# Editing a minibinder against human V-set and transmembrane domain-containing protein 5

The target is the Ig-like C2-type domain of human V-set and transmembrane domain-containing protein 5.

Target sequence: YIPQATINATVKEDILLSVEYSCHGVPTIEWTYSSNWGTQKIVEWKPGTQANISQSHKDRVCTFDNGSIQLFSVGVRDSGYYVITVTERLGSSQFGTIVLHVS

Starting binder sequence: QQRVFLTPSRAVRSSDGEVELYLAIFRPDPDRPLLFIKVRRGDESESFLVEADSPDRAVFEGQEIDLRRGSRFTLVVNGYTFEAEIQ

This is the structural model for those sequences.
């Protein structure tokens, strides 16, 4: 049972939101960020193609084919909930969450 | 640092069949679960994360959702209606 993880980080750290998925074919991967202020998409991509990164995280996010993302130089405002969605071509999806606490 | 394993979920289709709904419940704090709501229409999608008021209850846009396993309810998201069940 590891459906989620909590990461404690210090301001200005580079943080890997580490996940792993298994599916058939090439999925679409999406990360969503949620805080008290609302929910927004950070990035969306298919492994092997260029990621579509939201303007709010431009130049602050790097993606990996296993679904992980690196956040660069985090601040307290990056604290919150990060949800990964992996959507297979057949329509099924897998979900996971990471809680990030920056101080 | 632990890796997160992903949990599969199956779509619930809107009554007109055009839109898919995904629900997931995360419990980073067992007393304050999170309800993740994702709606998808083709290549377009929107997601919401709702903090529950209690272990069994969340409110989304004025709609009370019973988070207990087996609960069935009607949910309206972006004007689309879904008949959902907590797995």
């Amino acid at each position: 049972y590891i459906p989620q993880a909590t990461i404690n980080a210090t301001v200005k750290e580079d943080i890997l939101l580490s996940v792993e998925y298994s599916c058939h074919g090439v999925p679409t991967i999406e990360w969503t960020y949620s805080s008290n202020w609302g929910t927004q998409k950070i990035v969306e991509w298919k492994p092997g193609t260029q990621a579509n990164i939201s303007q709010s995280h431009k130049d602050r996010v790097c993606t990996f084919d296993n679904g992980s993302i690196q956040l660069f130089s985090v601040g307290v405002r990056d604290s919150g909930y990060y949800v990964i969605t992996v959507t297979e071509r057949l329509g099924s999806s897998q979900f996971g969450t990471i809680v990030l606490h920056v101080s | 640092q632990q890796r997160v394993f992903l949990t599969p979920s199956r779509a619930v289709r809107s009554s007109d069949g055009e839109v898919e709904l995904y629900l997931a419940i995360f419990r980073p704090d067992p007393d304050r679960p999170l309800l993740f709501i994702k709606v998808r229409r083709g290549d377009e999608s929107e997601s919401f994360l709702v903090e529950a008021d209690s272990p069994d209850r969340a409110v989304f846009e004025g709609q009370e959702i019973d988070l207990r396993r087996g609960s069935r309810f009607t949910l309206v998201v972006n004007g689309y209606t879904f008949e959902a069940e907590i797995q």

All structures and outcomes here are predictions from a structural model, unverified by experiment.

1. F5H leaves the modelled interface about as good as before. In a binder loop, F5 only grazes target P3 and E20, while histidine rests against E20. Exchanging rings at such a lightly engaged position seems to matter little, and the starting design remains the parent sequence.

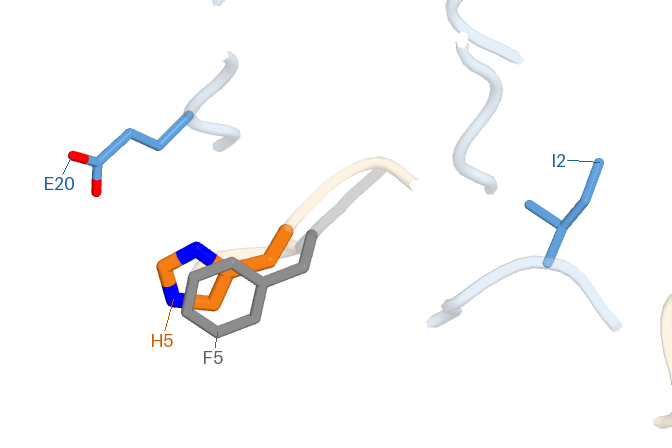
F5H near target I2 and E20, with the old side chain gray, the new one orange and target residues blue. Throughout, dashed lines are the polar contacts of just the one model drawn; the text follows the consensus of the predictions, so the two can differ.

2. L34Q is expected to hurt and is dropped. L34, on the binder's third strand, lies against target Y81, but the glutamine variant cannot be placed reliably on the target. A polar amide is probably a poorer partner for the aromatic ring than leucine.

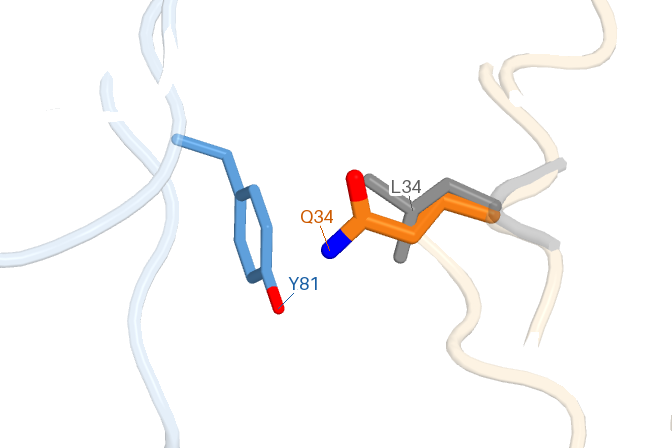
L34Q beside target Y81, with the variant laid onto the earlier design's pose.

3. P8R is computed to be favorable and is carried forward. On the binder's first strand, proline only brushes target S93 and Q94. Arginine lies along Q94 and forms a salt bridge with target E88, while binder A11 and E20 gain hydrogen bonds to the backbone of target G91. The benefit could come from the charge pair, from removing a residue ill suited to strands, or both.

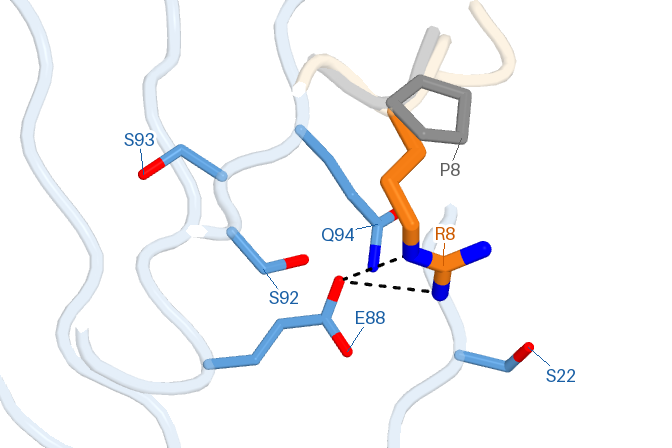
P8R with target E88, S92, S93 and Q94.

4. V4A is predicted to boost binding greatly and joins the parent sequence. In the binder's N-terminal loop, valine contacts target P3, G96 and I98 and makes backbone hydrogen bonds with target S18 and E20. Alanine keeps the S18 bond and nestles against V19 and I98. Binder A24 and F26 gain contact with target F95, although binder L6 leaves target I84 and V86. A smaller side chain may let the rest of the binder seat better.

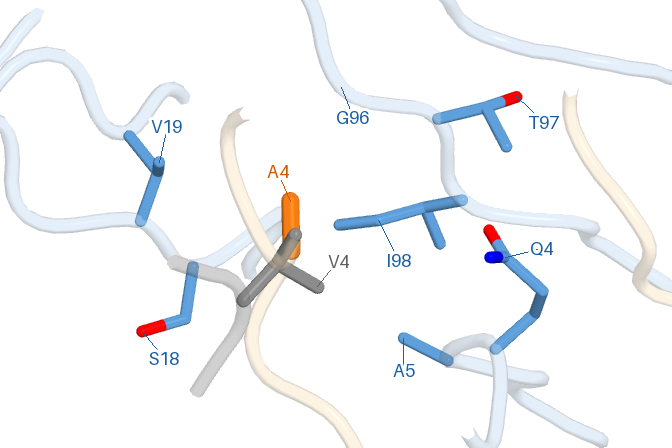
V4A among target S18, V19, G96 and I98.

5. With R27P, the modelled interface deteriorates sharply, and the edit is discarded. Either residue in this binder loop merely skims target I2 and Q4, so direct contacts do not explain the result. Neighboring binder P28 loses target V99, which suggests that proline's rigid backbone may reshape the loop.

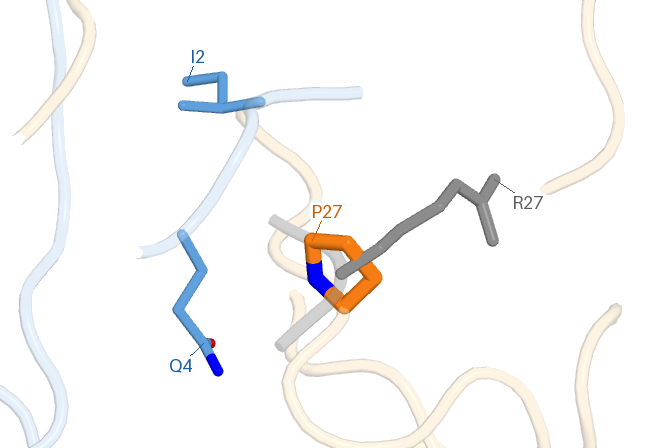
R27P near target I2 and Q4.

6. R8K scores far below the parent sequence, so arginine stays. Lysine retains the positive charge but makes neither the salt bridge to target E88 nor close contact with Q94. The bonds from binder A11 and E20 to target G91 also disappear. Charge alone evidently does not reproduce the arrangement modelled with arginine.

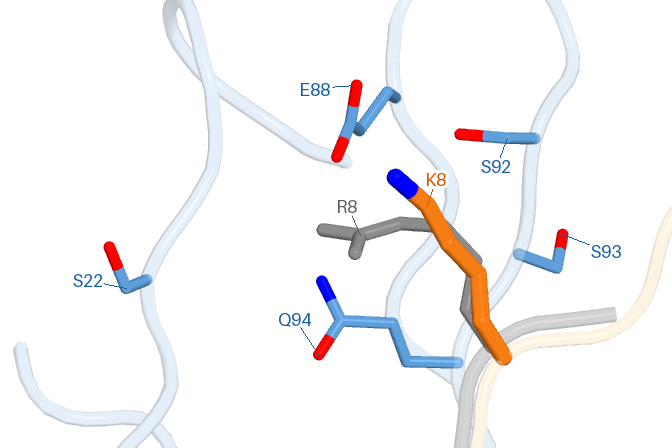
R8K with target E88, S92, S93 and Q94.

7. L49K is expected to hurt badly and is set aside. Leucine on the binder's fourth strand covers target S34 and Y81, whereas the model finds no dependable placement for the lysine variant. Burying a charge against this uncharged patch is likely costly.

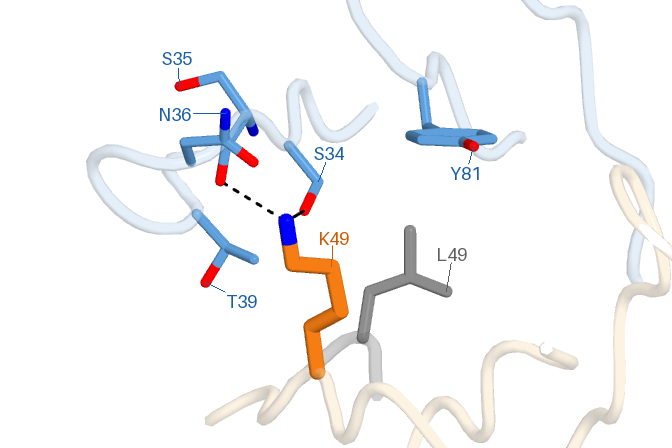
L49K near target S34, T39 and Y81.

8. F26H is computed to be strongly unfavorable and is not kept. From the binder's second strand, phenylalanine spans target V83, F95, G96 and T97. Histidine touches only T97, to which it hydrogen bonds, and binder E20 and R40 lose their bonds to target G91 and T87. The new polar contact seems poor compensation for broad hydrophobic coverage.

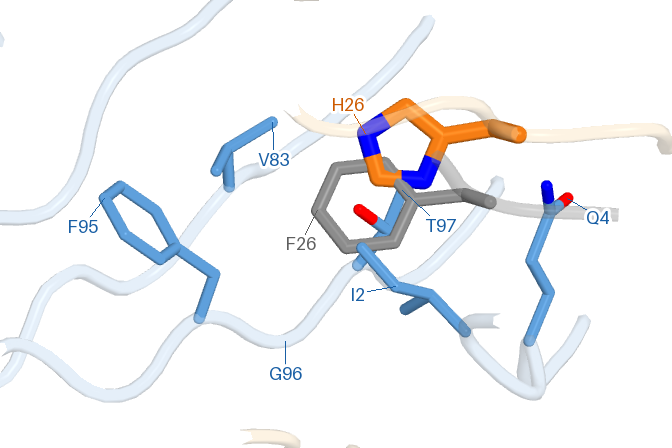
F26H with target V83, F95, G96 and T97.

9. L6V is predicted to diminish binding substantially, and leucine is retained. This binder loop residue fits among target V19, Y21, Q94 and F95. Valine holds the others but loses V19, as does binder A4, and binder A11 comes away from target G91. Both side chains are hydrophobic, so leucine's reach and shape probably make the difference.

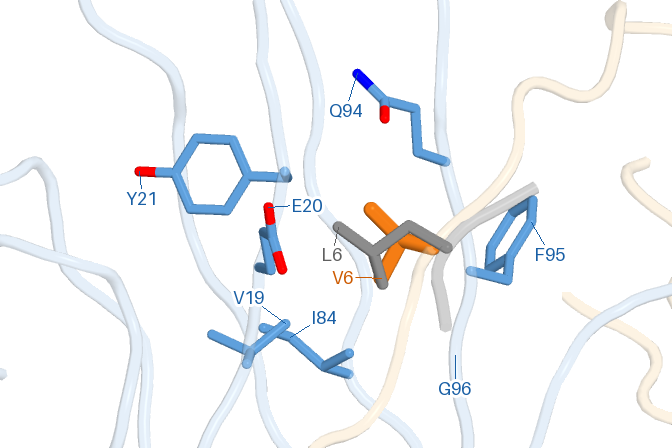
L6V among target V19, Y21, Q94 and F95.

10. R8S scores level with the parent sequence, which keeps its arginine. Serine gives up the salt bridge to target E88 and only brushes S93 and Q94. Meanwhile the binder's N-terminus shifts: A4 leaves target S18, V19 and I98, and binder Q2 and A4 form backbone bonds with target A5 and I2. This rearrangement may offset the loss. The salt bridge therefore looks dispensable, and its absence alone cannot explain the lysine result.

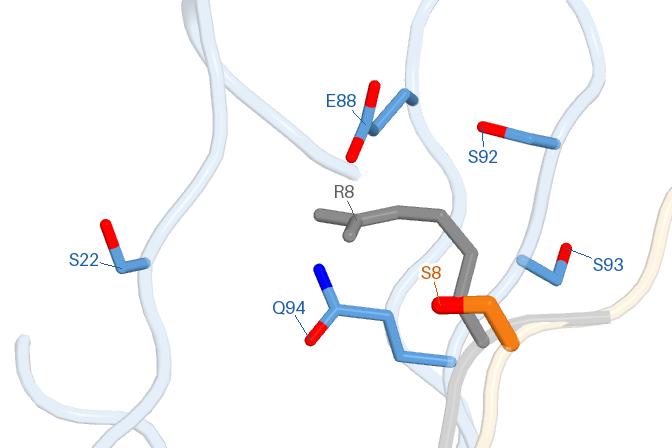
R8S with target E88, S92, S93 and Q94.

11. With K38Y, the modelled interface improves, and the variant becomes the parent sequence. On the binder's third strand, lysine forms a salt bridge with target E30 and lies against T85 and F95. Tyrosine keeps these partners, now hydrogen bonding to E30. Binder S45 gains bonds to target E30 and K41, while binder P28 loses target V99 and binder R40 loses target T87. A ring with a polar tip plausibly suits this border between hydrophobic and charged surface.

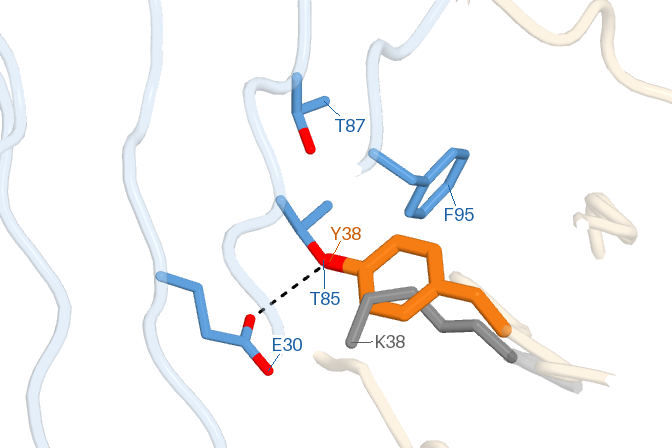
K38Y with target E30, T85, T87 and F95.

12. L49P scores far below the parent sequence and is discarded. Proline touches target S34 and T39 but abandons Y81. Farther away, binder A11 loses its backbone bond to target G91, and binder Y22 loses close contact with target G91 and S92, despite some new contacts elsewhere. As with lysine, the loss of leucine's fit against Y81 may matter, and proline could also distort the strand.

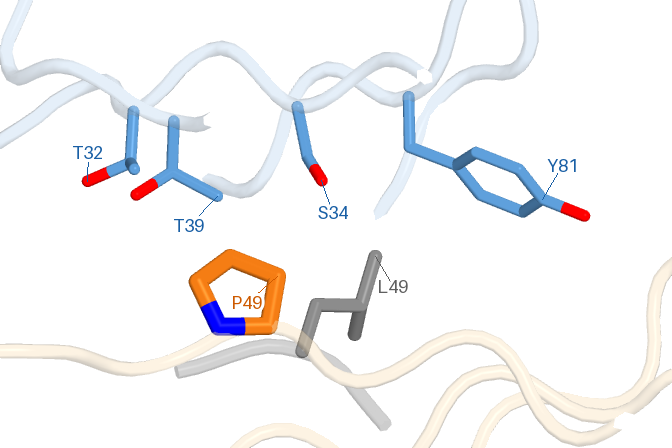
L49P near target S34, T39 and Y81.

13. P28V is computed to be roughly neutral and is not adopted here. In this binder loop, proline rests on target Q4, whereas valine only just reaches T97. The Q4 contact appears to contribute little.

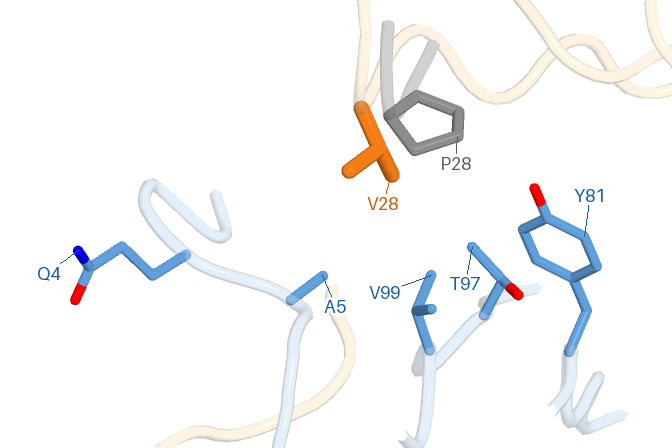
P28V near target Q4, T97 and V99.

14. F5H, applied to the present parent sequence, is expected to make little difference and is left out. The ring in this binder loop moves from target P3 to I2, and binder T7 loses its own contact with I2. One peripheral contact seems to substitute for another.

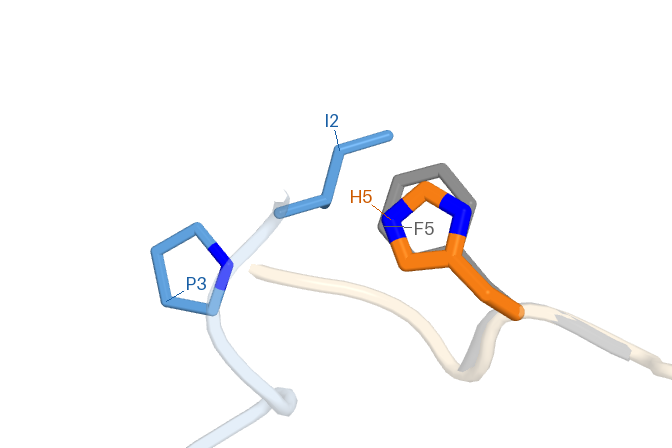
F5H beside target I2 and P3.

15. F26D is predicted to diminish binding severely, so phenylalanine stays. Aspartate hydrogen bonds to target T97 and touches Q4, but leaves V83, F95 and G96. The pattern echoes histidine and supports the inference that this binder position needs a large nonpolar side chain.

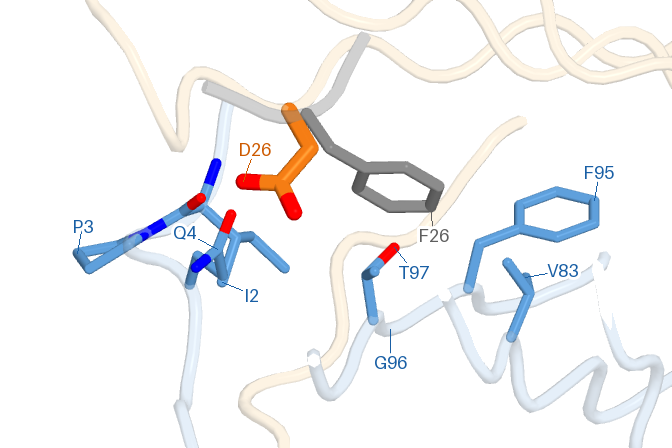
F26D with target Q4, V83, F95, G96 and T97.

16. S9E/P28V scores above the parent sequence, and both edits are carried forward. On the binder's first strand, glutamate preserves serine's backbone bond to target S93 and its contact with F95. At binder position 28, valine trades target Q4 for V99. Binder Y38 settles against target E30, while binder A4 and F5 lose target V19 and P3. Since P28V alone is neutral, the gain may come from S9E or from the pairing. Glutamate is not tested alone, and its contacts offer no clear explanation.

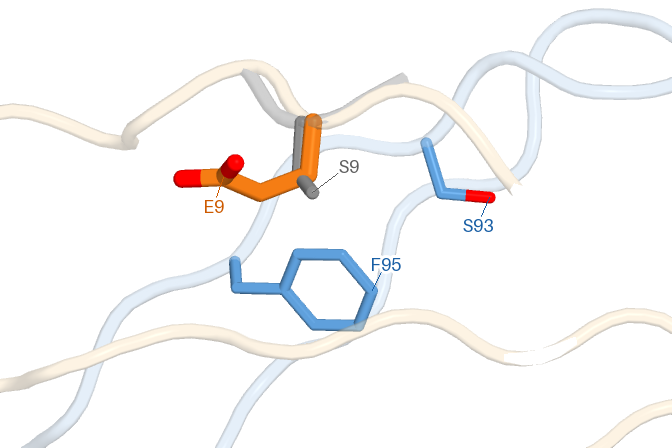
S9E beside target S93 and F95.

17. With T7R, the modelled interface is essentially unchanged in quality, and threonine stays. Both residues on the binder's first strand make a backbone hydrogen bond with target F95. Arginine adds contact with target I2, and binder A4, R8 and E20 gain contact with target V19, E88 and L90, without evident benefit. The backbone probably does the main work here.

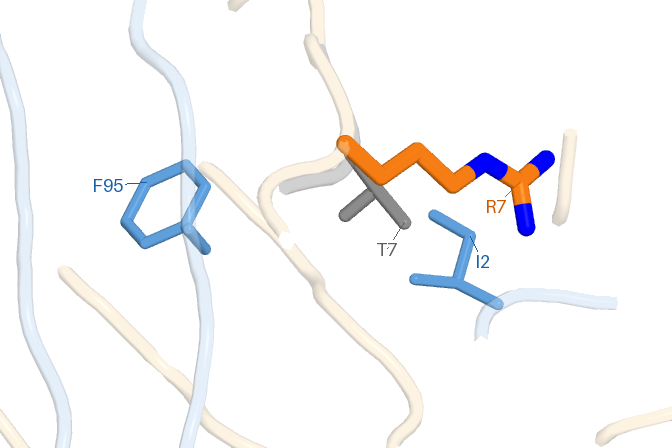
T7R with target I2 and F95.

18. A4L is computed to be highly unfavorable and is dropped. In this parent sequence, alanine makes a backbone bond with target I2. Leucine instead lodges among target P3, Q4, V19, G96 and T97, with backbone bonds to S18 and E20. Binder L6 regains target I84 and V86, and binder S45 loses its bond to target K41. This resembles the earlier valine arrangement, suggesting that bulk here imposes a less favorable fit even as it adds contacts.

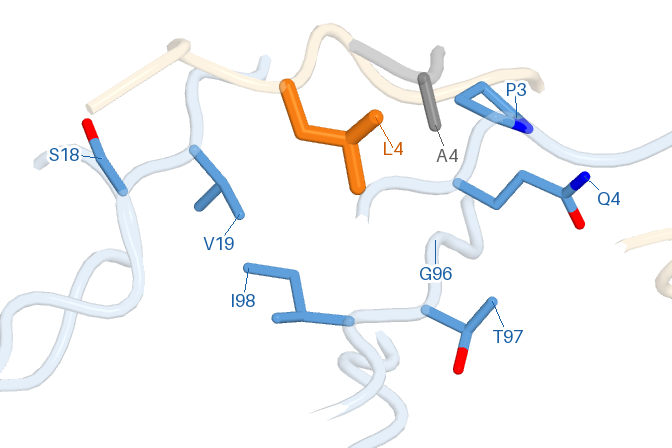
A4L among target P3, Q4, S18, V19, G96 and T97, with the old binder laid onto the new pose.

The best design overall is variant 16, which carries V4A/P8R/S9E/P28V/K38Y. It scores far above the starting design, and its interface is modelled with confidence.

Final binder sequence: QQRAFLTRERAVRSSDGEVELYLAIFRVDPDRPLLFIYVRRGDESESFLVEADSPDRAVFEGQEIDLRRGSRFTLVVNGYTFEAEIQ

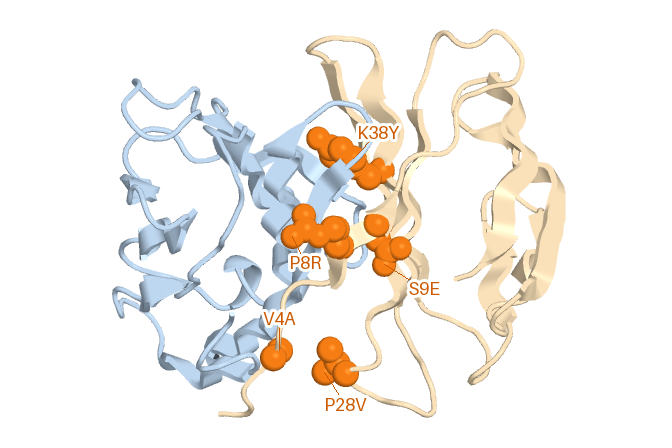
The final complex, with the target pale blue, the binder pale orange and side chains that differ from the start as orange spheres.

The predictions favor a binder that pairs its backbone with the target's edge and covers the hydrophobic surface around target F95. Binder positions 7, 9 and 11 bond through their backbones to target F95, S93 and G91, with binder E20 and Y22 adding hydrogen bonds around target G91. Binder L6, Y22, A24, F26, F36 and Y38 surround target F95, while binder L34 and L49 cover target Y81.

Among the binder side chains tried, the model prefers small alanine at 4, leucine at 6, 34 and 49, phenylalanine at 26, and tyrosine at 38, where it reaches target E30. Arginine at 8 pairs with target E88, though serine does about as well. Glutamate at 9 and valine at 28 are favored as a pair, and positions 5 and 7 tolerate the substitutions tested. The predictions argue against bulk at 4, a shorter side chain at 6, lysine or proline at 8, polar or charged replacements at 26, 34 and 49, and proline at 27 or 49.